# Substitutions in an antibody Fv against a Lachnospiraceae DUF3502 domain-containing protein

The target, a DUF3502 domain-containing protein from Lachnospiraceae (possibly just one domain of it): MINMPPPVDTLVPGLAFEGEDAKIVTEGTLTIGGYVSQAQVQFIDGNLDIEKDWDAYIQKLKDMGVEEYIAAYQRGYDAYMAAAEAAGN

The starting Fv, numbered sequentially along each chain: VH: EVQLVESGGGLVQPGGSLRLSCAASGFTISNYGMHWVRQAPGKGLEWVASINPFGGSTSYADSVKGRFTISADTSKNTAYLQMNSLRAEDTAVYYCARGRYTDDGKPPFNNTPLAYWGQGTLVTVSS VL: DIQMTQSPSSLSASVGDRVTITCRASQSVFYALAWYQQKPGKAPKLLIYSAYRLQSGVPSRFSGSRSGTDFTLTISSLQPEDFATYYCQQGKSEPLTFGQGTKVEIK

Computed backbone of the complex, before any changes:
């Protein structure tokens, strides 16, 4: 089984992000998601090799800001879950 | 201590060939992405070629595709740039570089922020 | 290809000045931007990676920031050893590209 990073273009519908996090998520969805989609095609068609290219691919995502993207998304999700919990869900 | 030492530069005629070497110490070269960056006299920096770790993908600037080949030899802990069909515009100081990796317990990665550089080797292509 | 437009091409400054150098990407590179310092006859030295992260061993007077496709390198109080040429570099996609450089000179 090939262990790939989570698709960055998959978002929880209805989440709202505030301030700088909204900008990070918007730009990250486009930039990181575009790169991931392009790389997935290359891994599937063999132009990238999982055994040889995986570590470079993961580091490239980090260099592009994937950790910043995930952190912003996580803050929005945590706020959403906290609001839902306070409403008695 | 991480060190990179380039060698193999010199004067060569147009159409000629030259092989640059980048001897690495302080790390195992095949575990990291390696890069060649050049700088023409009085000009800025230009990326030339990259090789991913573990014999992974290679990539090249359009200006050198089909003429230059990047490779690495783990047994000698050395990266190479084979340069064929050289032209006057290839005249430059050629640097080898390795990506950033600061955490000892993490796997080596190809890292485009270039934290380690050699001193450079001058290639002059002239009649 | 992603073009990196760096400004100014050169500037003159005195020790203690606040210096700001900018770099604009022709398309989004998100956080994939690095800054380098180069002194004559020497290899470049990495200062900033991931747009804002300080490389180990680099003095805290150096900082980087990002606003969309605009990136800024700031030296809060210029020191004598900071007179050099500075380059930005995008790492999002190949070909990896550098700005044309900014030479910081003694006033």
């Amino acid at each position: 089984m090939i262990n790939m990073p989570p698709p960055v273009d998959t978002l929880v519908p209805g989440l709202a992000f505030e301030g700088e996090d909204a900008k990070i998520v918007t730009e990250g969805t486009l930039t990181i998601g575009g790169y991931v989609s392009q790389a997935q095609v290359q891994f599937i068609d063999g132009n990238l090799d999982i055994e040889k290219d995986w570590d470079a691919y993961i580091q490239k995502l980090k260099d592009m800001g994937v950790e910043e993207y995930i952190a912003a998304y996580q803050r929005g999700y945590d706020a959403y879950m906290a609001a839902a919990e306070a409403a008695g869900n | 201590e991480v060190q990179l030492v380039e060698s193999g530069g010199g004067l060569v005629q147009p159409g000629g060939s030259l092989r640059l070497s980048c001897a690495a110490s302080g790390f195992t070269i095949s575990n990291y992405g390696m890069h060649w960056v050049r700088q023409a006299p009085g000009k800025g920096l230009e990326w030339v070629a990259s090789i991913n770790p573990f014999g992974g993908s290679t990539s090249y600037a359009d200006s050198v595709k089909g003429r230059f080949t990047i490779s690495a030899d783990t047994s000698k802990n050395t990266a190479y740039l084979q340069m064929n069909s050289l032209r006057a515009e290839d005249t430059a100081v050629y640097y080898c570089a390795r990506g950033r990796y600061t955490d000892d317990g993490k796997p080596p990665f190809n890292n485009t922020p270039l934290a380690y550089w050699g001193q450079g080797t001058l290639v002059t292509v002239s009649s | 290809d992603i073009q990196m437009t760096q400004s100014p091409s050169s500037l003159s400054a005195s020790v203690g000045d606040r210096v700001t150098i900018t770099c604009r990407a022709s398309q989004s590179v998100f956080y994939a931007l690095a800054w380098y310092q180069q002194k004559p006859g020497k290899a470049p030295k990495l200062l900033i990676y991931s747009a804002y992260r300080l490389q180990s061993g680099v003095p805290s007077r150096f900082s980087g920031s990002r606003s969309g496709t605009d990136f800024t390198l700031t030296i809060s109080s210029l020191q004598p050893e900071d007179f050099a040429t500075y380059y930005c570099q995008q790492g999002k996609s190949e070909p990896l590209t550098f700005g044309q450089g900014t030479k910081v000179e003694i006033k």

All structures and binding effects here are computed predictions, not measurements.

## 1. Heavy K106->H + light A32->L

Heavy K106, in CDR-H3, has no stable target contact, while light A32, in CDR-L1, rests against target M64. If these substitutions go ahead, the starting design is predicted to be outperformed as a binder, so this variant becomes the parent.

Heavy H106 hydrogen-bonds to target Q42, and light L32 keeps the M64 contact, plausibly with more nonpolar surface. The pose shifts: heavy Y101 and D103 gain hydrogen bonds to target D63 and Y35, while light Y31 and G91 lose backbone bonds to target M64 and K60. Neither substitution can take sole credit.

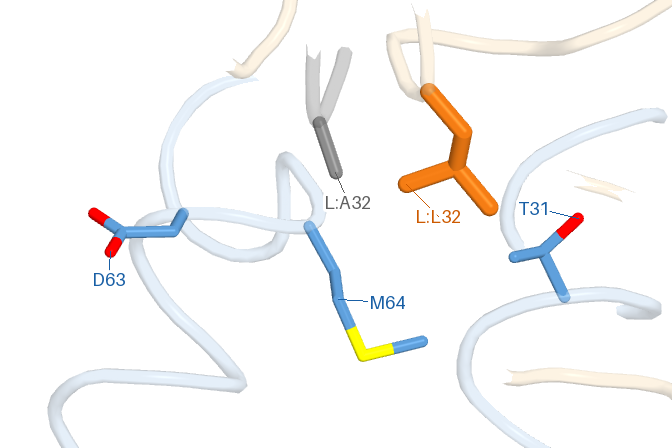
Light A32->L near target T31, D63 and M64, with the old side chain gray, the new one orange and the target's residues blue. Each close-up shows one of several predicted models, with close polar atoms joined by dashes; the text follows the consensus of the predictions, so the two can differ.

## 2. Light F30->N

Light F30 lies across target I24, E27, G28, T31, I32, M64 and G65. One would expect this variant to bind much more weakly than the parent, which stays.

No reliable pose emerges. A small polar amide probably cannot replace a phenyl ring on this broad, largely nonpolar patch.

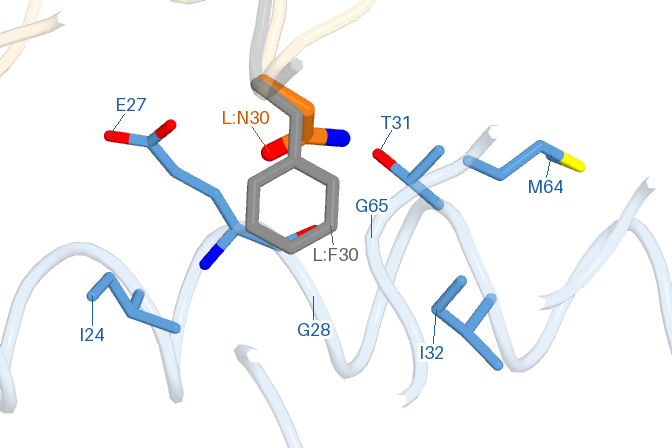
Light F30->N overlaid on the parent's pose, with target I24, G28, T31, I32 and M64.

## 3. Heavy T102->D + heavy D104->N + light Y31->L + light K92->Y

Heavy T102 has no lasting contact, and heavy D104 grazes target K60. Light Y31 sits against target G65 and E68, and light K92 brushes target T31. Following these substitutions, predicted binding is greatly enhanced, and all four carry forward.

Light L31 and Y92 keep their predecessors' partners, heavy D102 skims target A56, and heavy N104 holds nothing steadily. The bond from heavy D103 to target Y35 disappears. These contacts do not explain so large a gain.

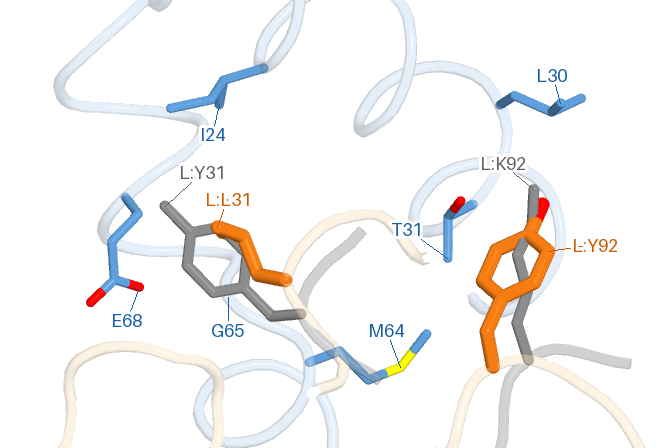
Light Y31->L and K92->Y near target T31, M64, G65 and E68.

## 4. Heavy N111->D

Heavy N111 only grazes target K60. If this substitution goes ahead, the parent is predicted to remain the better binder, so it is kept.

Heavy D111 forms a salt bridge with K60, but heavy H106 loses its hold on target Q42. The new charge pair may not repay the cost of desolvating it or of disturbing the loop.

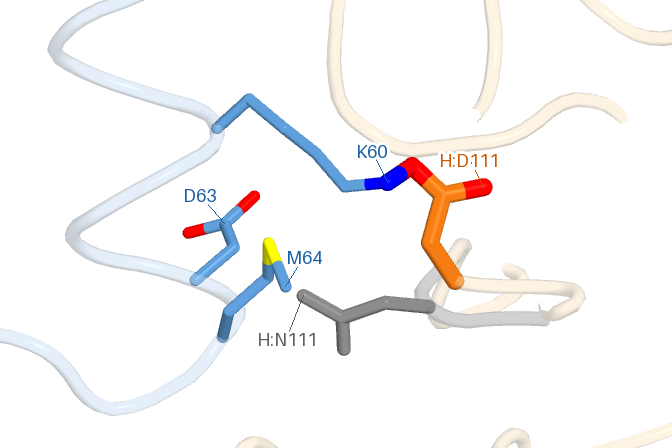
Heavy N111->D beside target K60, D63 and M64.

## 5. Light L32->A

Light L32 leans on target M64. One would expect this reversion to bind far more weakly than the parent, and leucine stays.

The model cannot place the variant with confidence. Alanine supported a pose in the starting design, so the interface seems to have come to depend on leucine's extra bulk against the methionine.

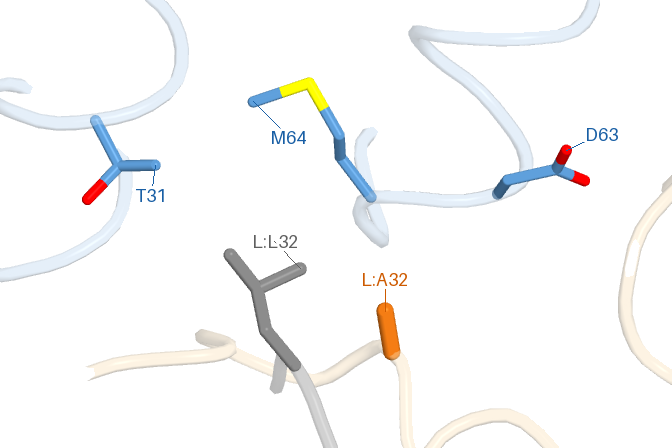
Light L32->A near target T31, D63 and M64.

## 6. Light S28->R

Light S28 hydrogen-bonds to target E27. Following this substitution, modelled binding is sharply reduced, and the parent stands.

Light R28 makes salt bridges with target E20 and E27 and touches target I24, but in a different pose. Arginine suits those acids chemically, yet its length may be incompatible with the parent's fit.

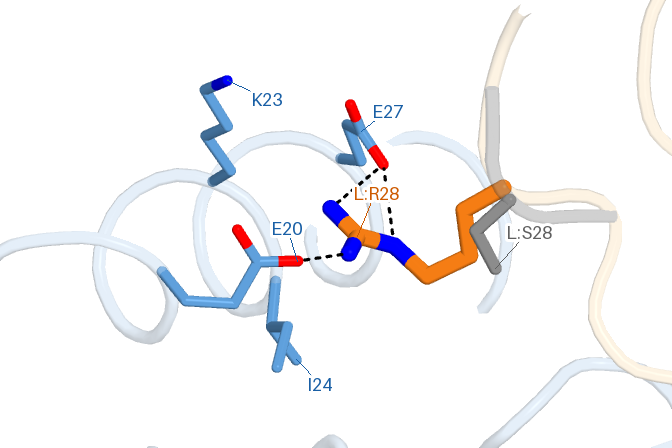
Light S28->R near target E20, K23, I24 and E27, with the parent overlaid on the variant's pose.

## 7. Light S28->H

The same serine, bonded to target E27, now becomes histidine. If this goes ahead, the parent is predicted to be by far the better binder, and it is retained.

The pose changes here too. Light H28 lies against target I24 without bonding to E27. Together with the arginine result, this suggests that a compact hydrogen-bonding side chain fits best.

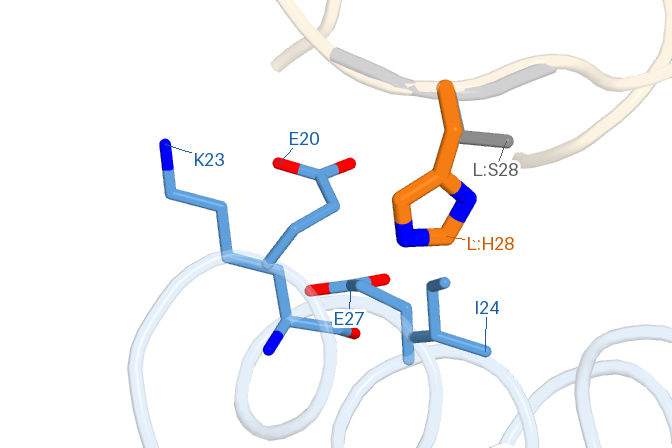
Light S28->H near target E20, K23, I24 and E27, with the parent overlaid on the variant's pose.

## 8. Heavy Y101->L + heavy N111->I

Heavy Y101 rests on target Q59 and D63, and heavy N111 brushes target K60. One would expect this variant to bind much less tightly than the parent, so it is dropped.

The Fv docks differently, and neither new residue keeps a stable contact. Aliphatic side chains may suit this polar stretch of helix poorly, though the two effects cannot be separated.

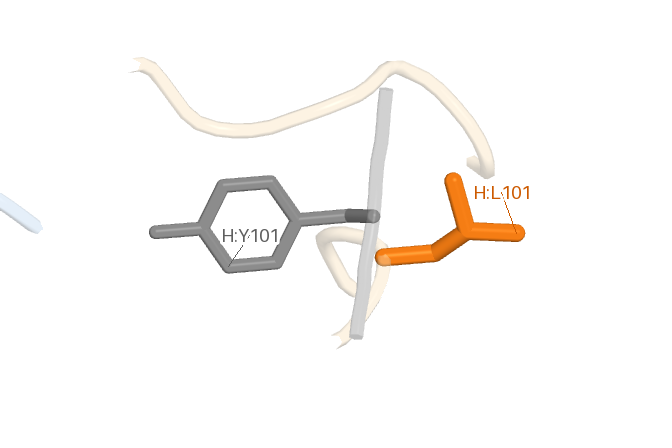
Heavy Y101->L, with the parent overlaid on the variant's pose and no target residue near enough to draw.

## 9. Light F30->I + light L32->P + light R53->W + light K92's replacement, Y92->I

Light F30 covers target E27, G28, T31 and I32, and light L32 meets target M64. Light R53 forms salt bridges with target E67 and E68, while light Y92 grazes target T31. Following these substitutions, computed binding falls steeply, and none is kept.

There is no dependable pose to inspect. Losing the phenyl ring, constraining CDR-L1 with proline and removing a charge that complements the glutamates could each contribute.

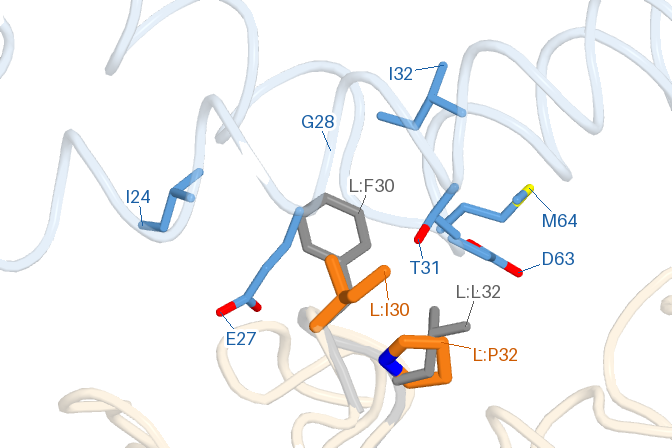
Light F30->I and L32->P overlaid on the parent's pose, with target E27, G28, T31, I32 and M64.

## 10. Heavy D102->G + heavy P107->G + light F30->Y + light S50->T

Heavy D102 and P107 lightly touch target A56 and Q38, respectively. Light F30 occupies its patch around target G28 and I32, and light S50 hydrogen-bonds to the backbone of target D63. If these go ahead, the parent is predicted to stay well in front, so it remains.

The binding mode is unresolved. The glycines could loosen CDR-H3, while the added hydroxyl or methyl could crowd the light chain's contacts.

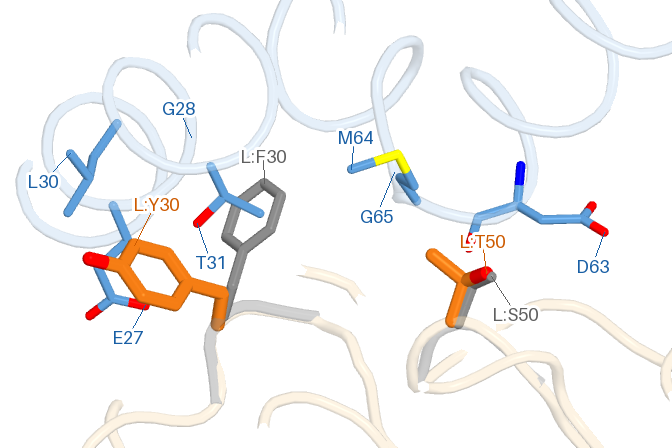
Light F30->Y and S50->T overlaid on the parent's pose, with target G28, T31, D63 and M64.

## 11. Heavy R100->Y + heavy F109->L + heavy N111->E + light L32->P

Heavy R100 forms a salt bridge with target D63, heavy F109 and N111 skim target K60, and light L32 contacts target M64. One would expect far weaker binding from this variant than from the parent, and it is set aside.

Again, no trustworthy pose appears. Removing the arginine and adding a glutamate near an acidic surface may hurt, as may replacing the leucine that variant 5 singles out.

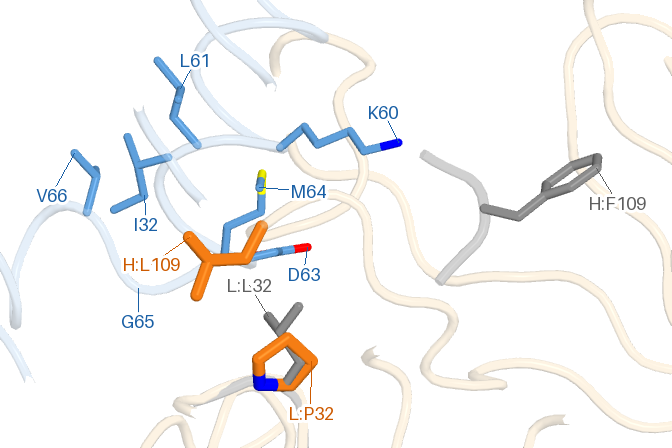
Heavy F109->L and light L32->P overlaid on the parent's pose, with target K60, D63 and M64.

## 12. Heavy P108->L

Heavy P108 makes no persistent target contact. Following this substitution, predicted binding is enhanced, and the variant becomes the parent.

Heavy L108 nestles against target Y35, Q38 and A39 and makes a backbone hydrogen bond to Y35. Heavy F109 gains contact with target L48 and D53, and heavy N104 bonds to the backbone of target K52. Heavy H106 lets go of target Q42, and heavy D103 loses a salt bridge with target K60. Leucine probably helps both by supplying nonpolar surface and by freeing a backbone that proline constrained.

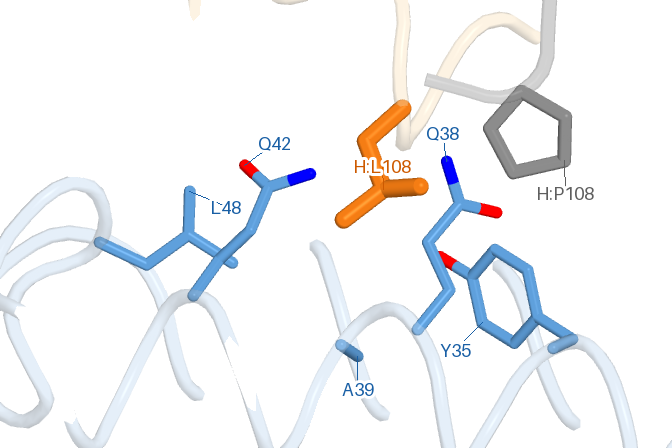
Heavy P108->L near target Y35, Q38, A39, Q42 and L48, with the previous parent overlaid on the variant's pose.

## 13. Heavy H106->N + heavy F109->L + heavy N110->Y + light S28->R

Heavy H106 touches target L48, and heavy F109 lies against target L48, D53, A56 and Y57. Heavy N110 hydrogen-bonds to target K60, and light S28 to target E27. If these go ahead, the parent is predicted to be much the stronger binder, and it stays.

The pose shifts. Heavy N106 bonds to target D53, heavy L109 moves to target Y35 and Q38, and heavy Y110 reaches target T31 and Y35. Light R28 again pairs with target E20 and E27. Meanwhile, heavy R100 and Y101 lose target D63. The new contacts apparently fail to compensate, and the arginine is already suspect from variant 6.

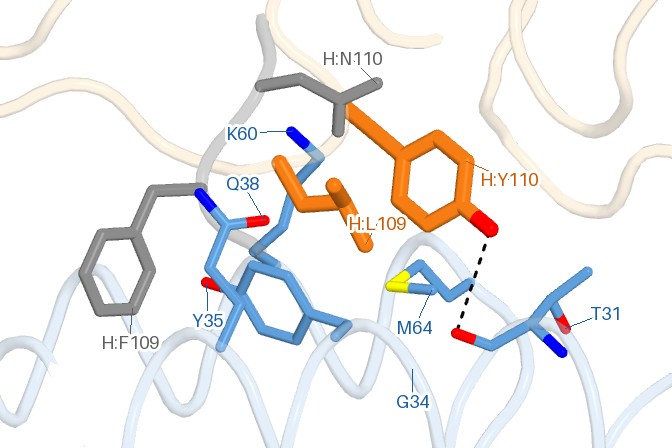
Heavy F109->L and N110->Y near target T31, Y35, Q38 and K60, with the parent overlaid on the variant's pose.

## 14. Heavy L108->P + light S28->T

Heavy L108 engages target Y35, Q38 and A39, and light S28 bonds to target E27. One would expect this variant to bind far more weakly than the parent, so both substitutions are discarded.

In a different pose, heavy P108 just brushes Y35 and light T28 has no stable partner. The reversion presumably gives up the gain from variant 12. The size of the drop hints that threonine's extra methyl also hurts, though it is not tested alone.

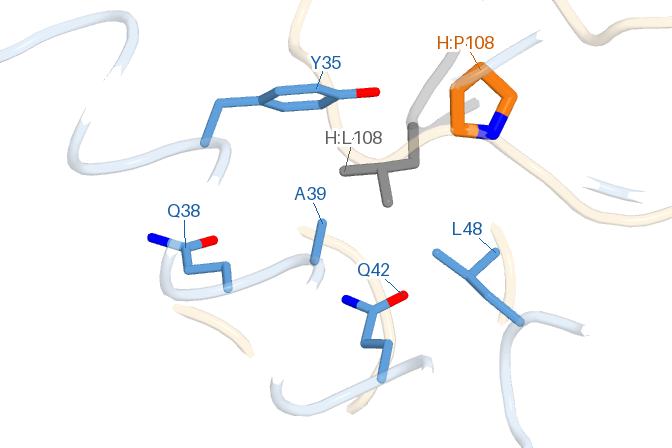
Heavy L108->P near target Y35, Q38, A39, Q42 and L48.

## 15. Heavy D103->K + light F30->Y

Heavy D103 grazes target A56, while light F30 spans target I24, E27, G28, T31, I32 and M64. Following these substitutions, modelled binding is greatly reduced, and the parent is unchanged.

No convincing pose is found. Light F30->Y also features in variant 10, so its hydroxyl may be unwelcome in this patch, but the charge reversal could equally be responsible.

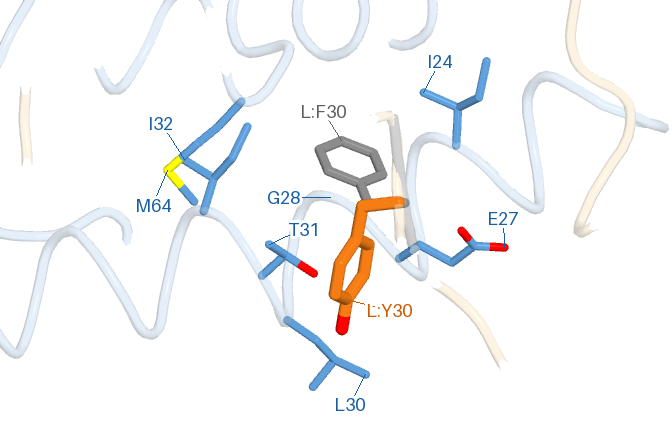
Light F30->Y overlaid on the parent's pose, with target I24, G28, T31, I32 and M64.

## 16. Heavy F109->G

Heavy F109 sits against target L48, D53, A56 and Y57. If this substitution goes ahead, the parent is predicted to be the better binder, and phenylalanine stays.

Glycine holds no steady contact. Heavy H106 moves from target L48 to Y35, and heavy N104 and L108 lose their bonds to target K52 and Y35. A new contact between heavy F54 and target N47 seems insufficient. The ring probably both covers the target surface and steadies the loop.

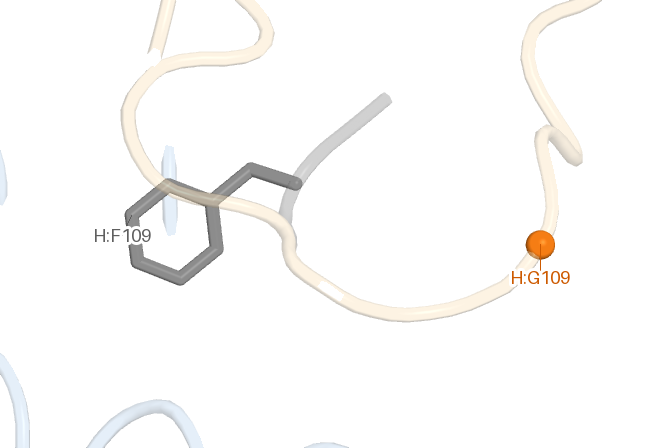
Heavy F109->G, with the parent overlaid on the variant's pose and no target residue near enough to draw.

## The resulting design and what the target favors

Variant 12 is the best overall, with a confidently modelled interface and much stronger predicted binding than the start. It carries heavy T102->D + D104->N + K106->H + P108->L and light Y31->L + A32->L + K92->Y.

Its sequence: VH: EVQLVESGGGLVQPGGSLRLSCAASGFTISNYGMHWVRQAPGKGLEWVASINPFGGSTSYADSVKGRFTISADTSKNTAYLQMNSLRAEDTAVYYCARGRYDDNGHPLFNNTPLAYWGQGTLVTVSS VL: DIQMTQSPSSLSASVGDRVTITCRASQSVFLLLAWYQQKPGKAPKLLIYSAYRLQSGVPSRFSGSRSGTDFTLTISSLQPEDFATYYCQQGYSEPLTFGQGTKVEIK

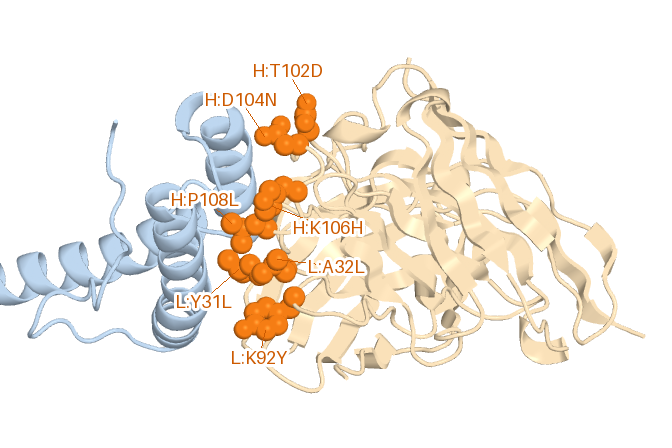
The final complex, with the target pale blue, the binder pale orange and the side chains that differ from the start as orange spheres.

In CDR-L1, the predictions favor phenylalanine at light 30 over the patch around target G28 and I32, leucine at light 32 against target M64, and serine at light 28 beside target E27. In CDR-H3, they favor leucine at heavy 108 against target Y35, Q38 and A39, and a bulky nonpolar residue such as phenylalanine at heavy 109 against target L48, A56 and Y57.

Around these, the favored design pairs heavy R100 with target D63, light R53 with target E67 and E68, and light R66 with target E20 and E27. Heavy Y101 lies along target Q59, K60 and D63, and heavy N110 bonds to K60. None of these is tested in isolation.

The predictions argue against enlarging light 28, shrinking light 30, light 32 or heavy 109, and restoring proline at heavy 108. They also discourage adding a charge simply because an opposite one is nearby: light R28 and heavy D111 both gain salt bridges, yet weaken predicted binding.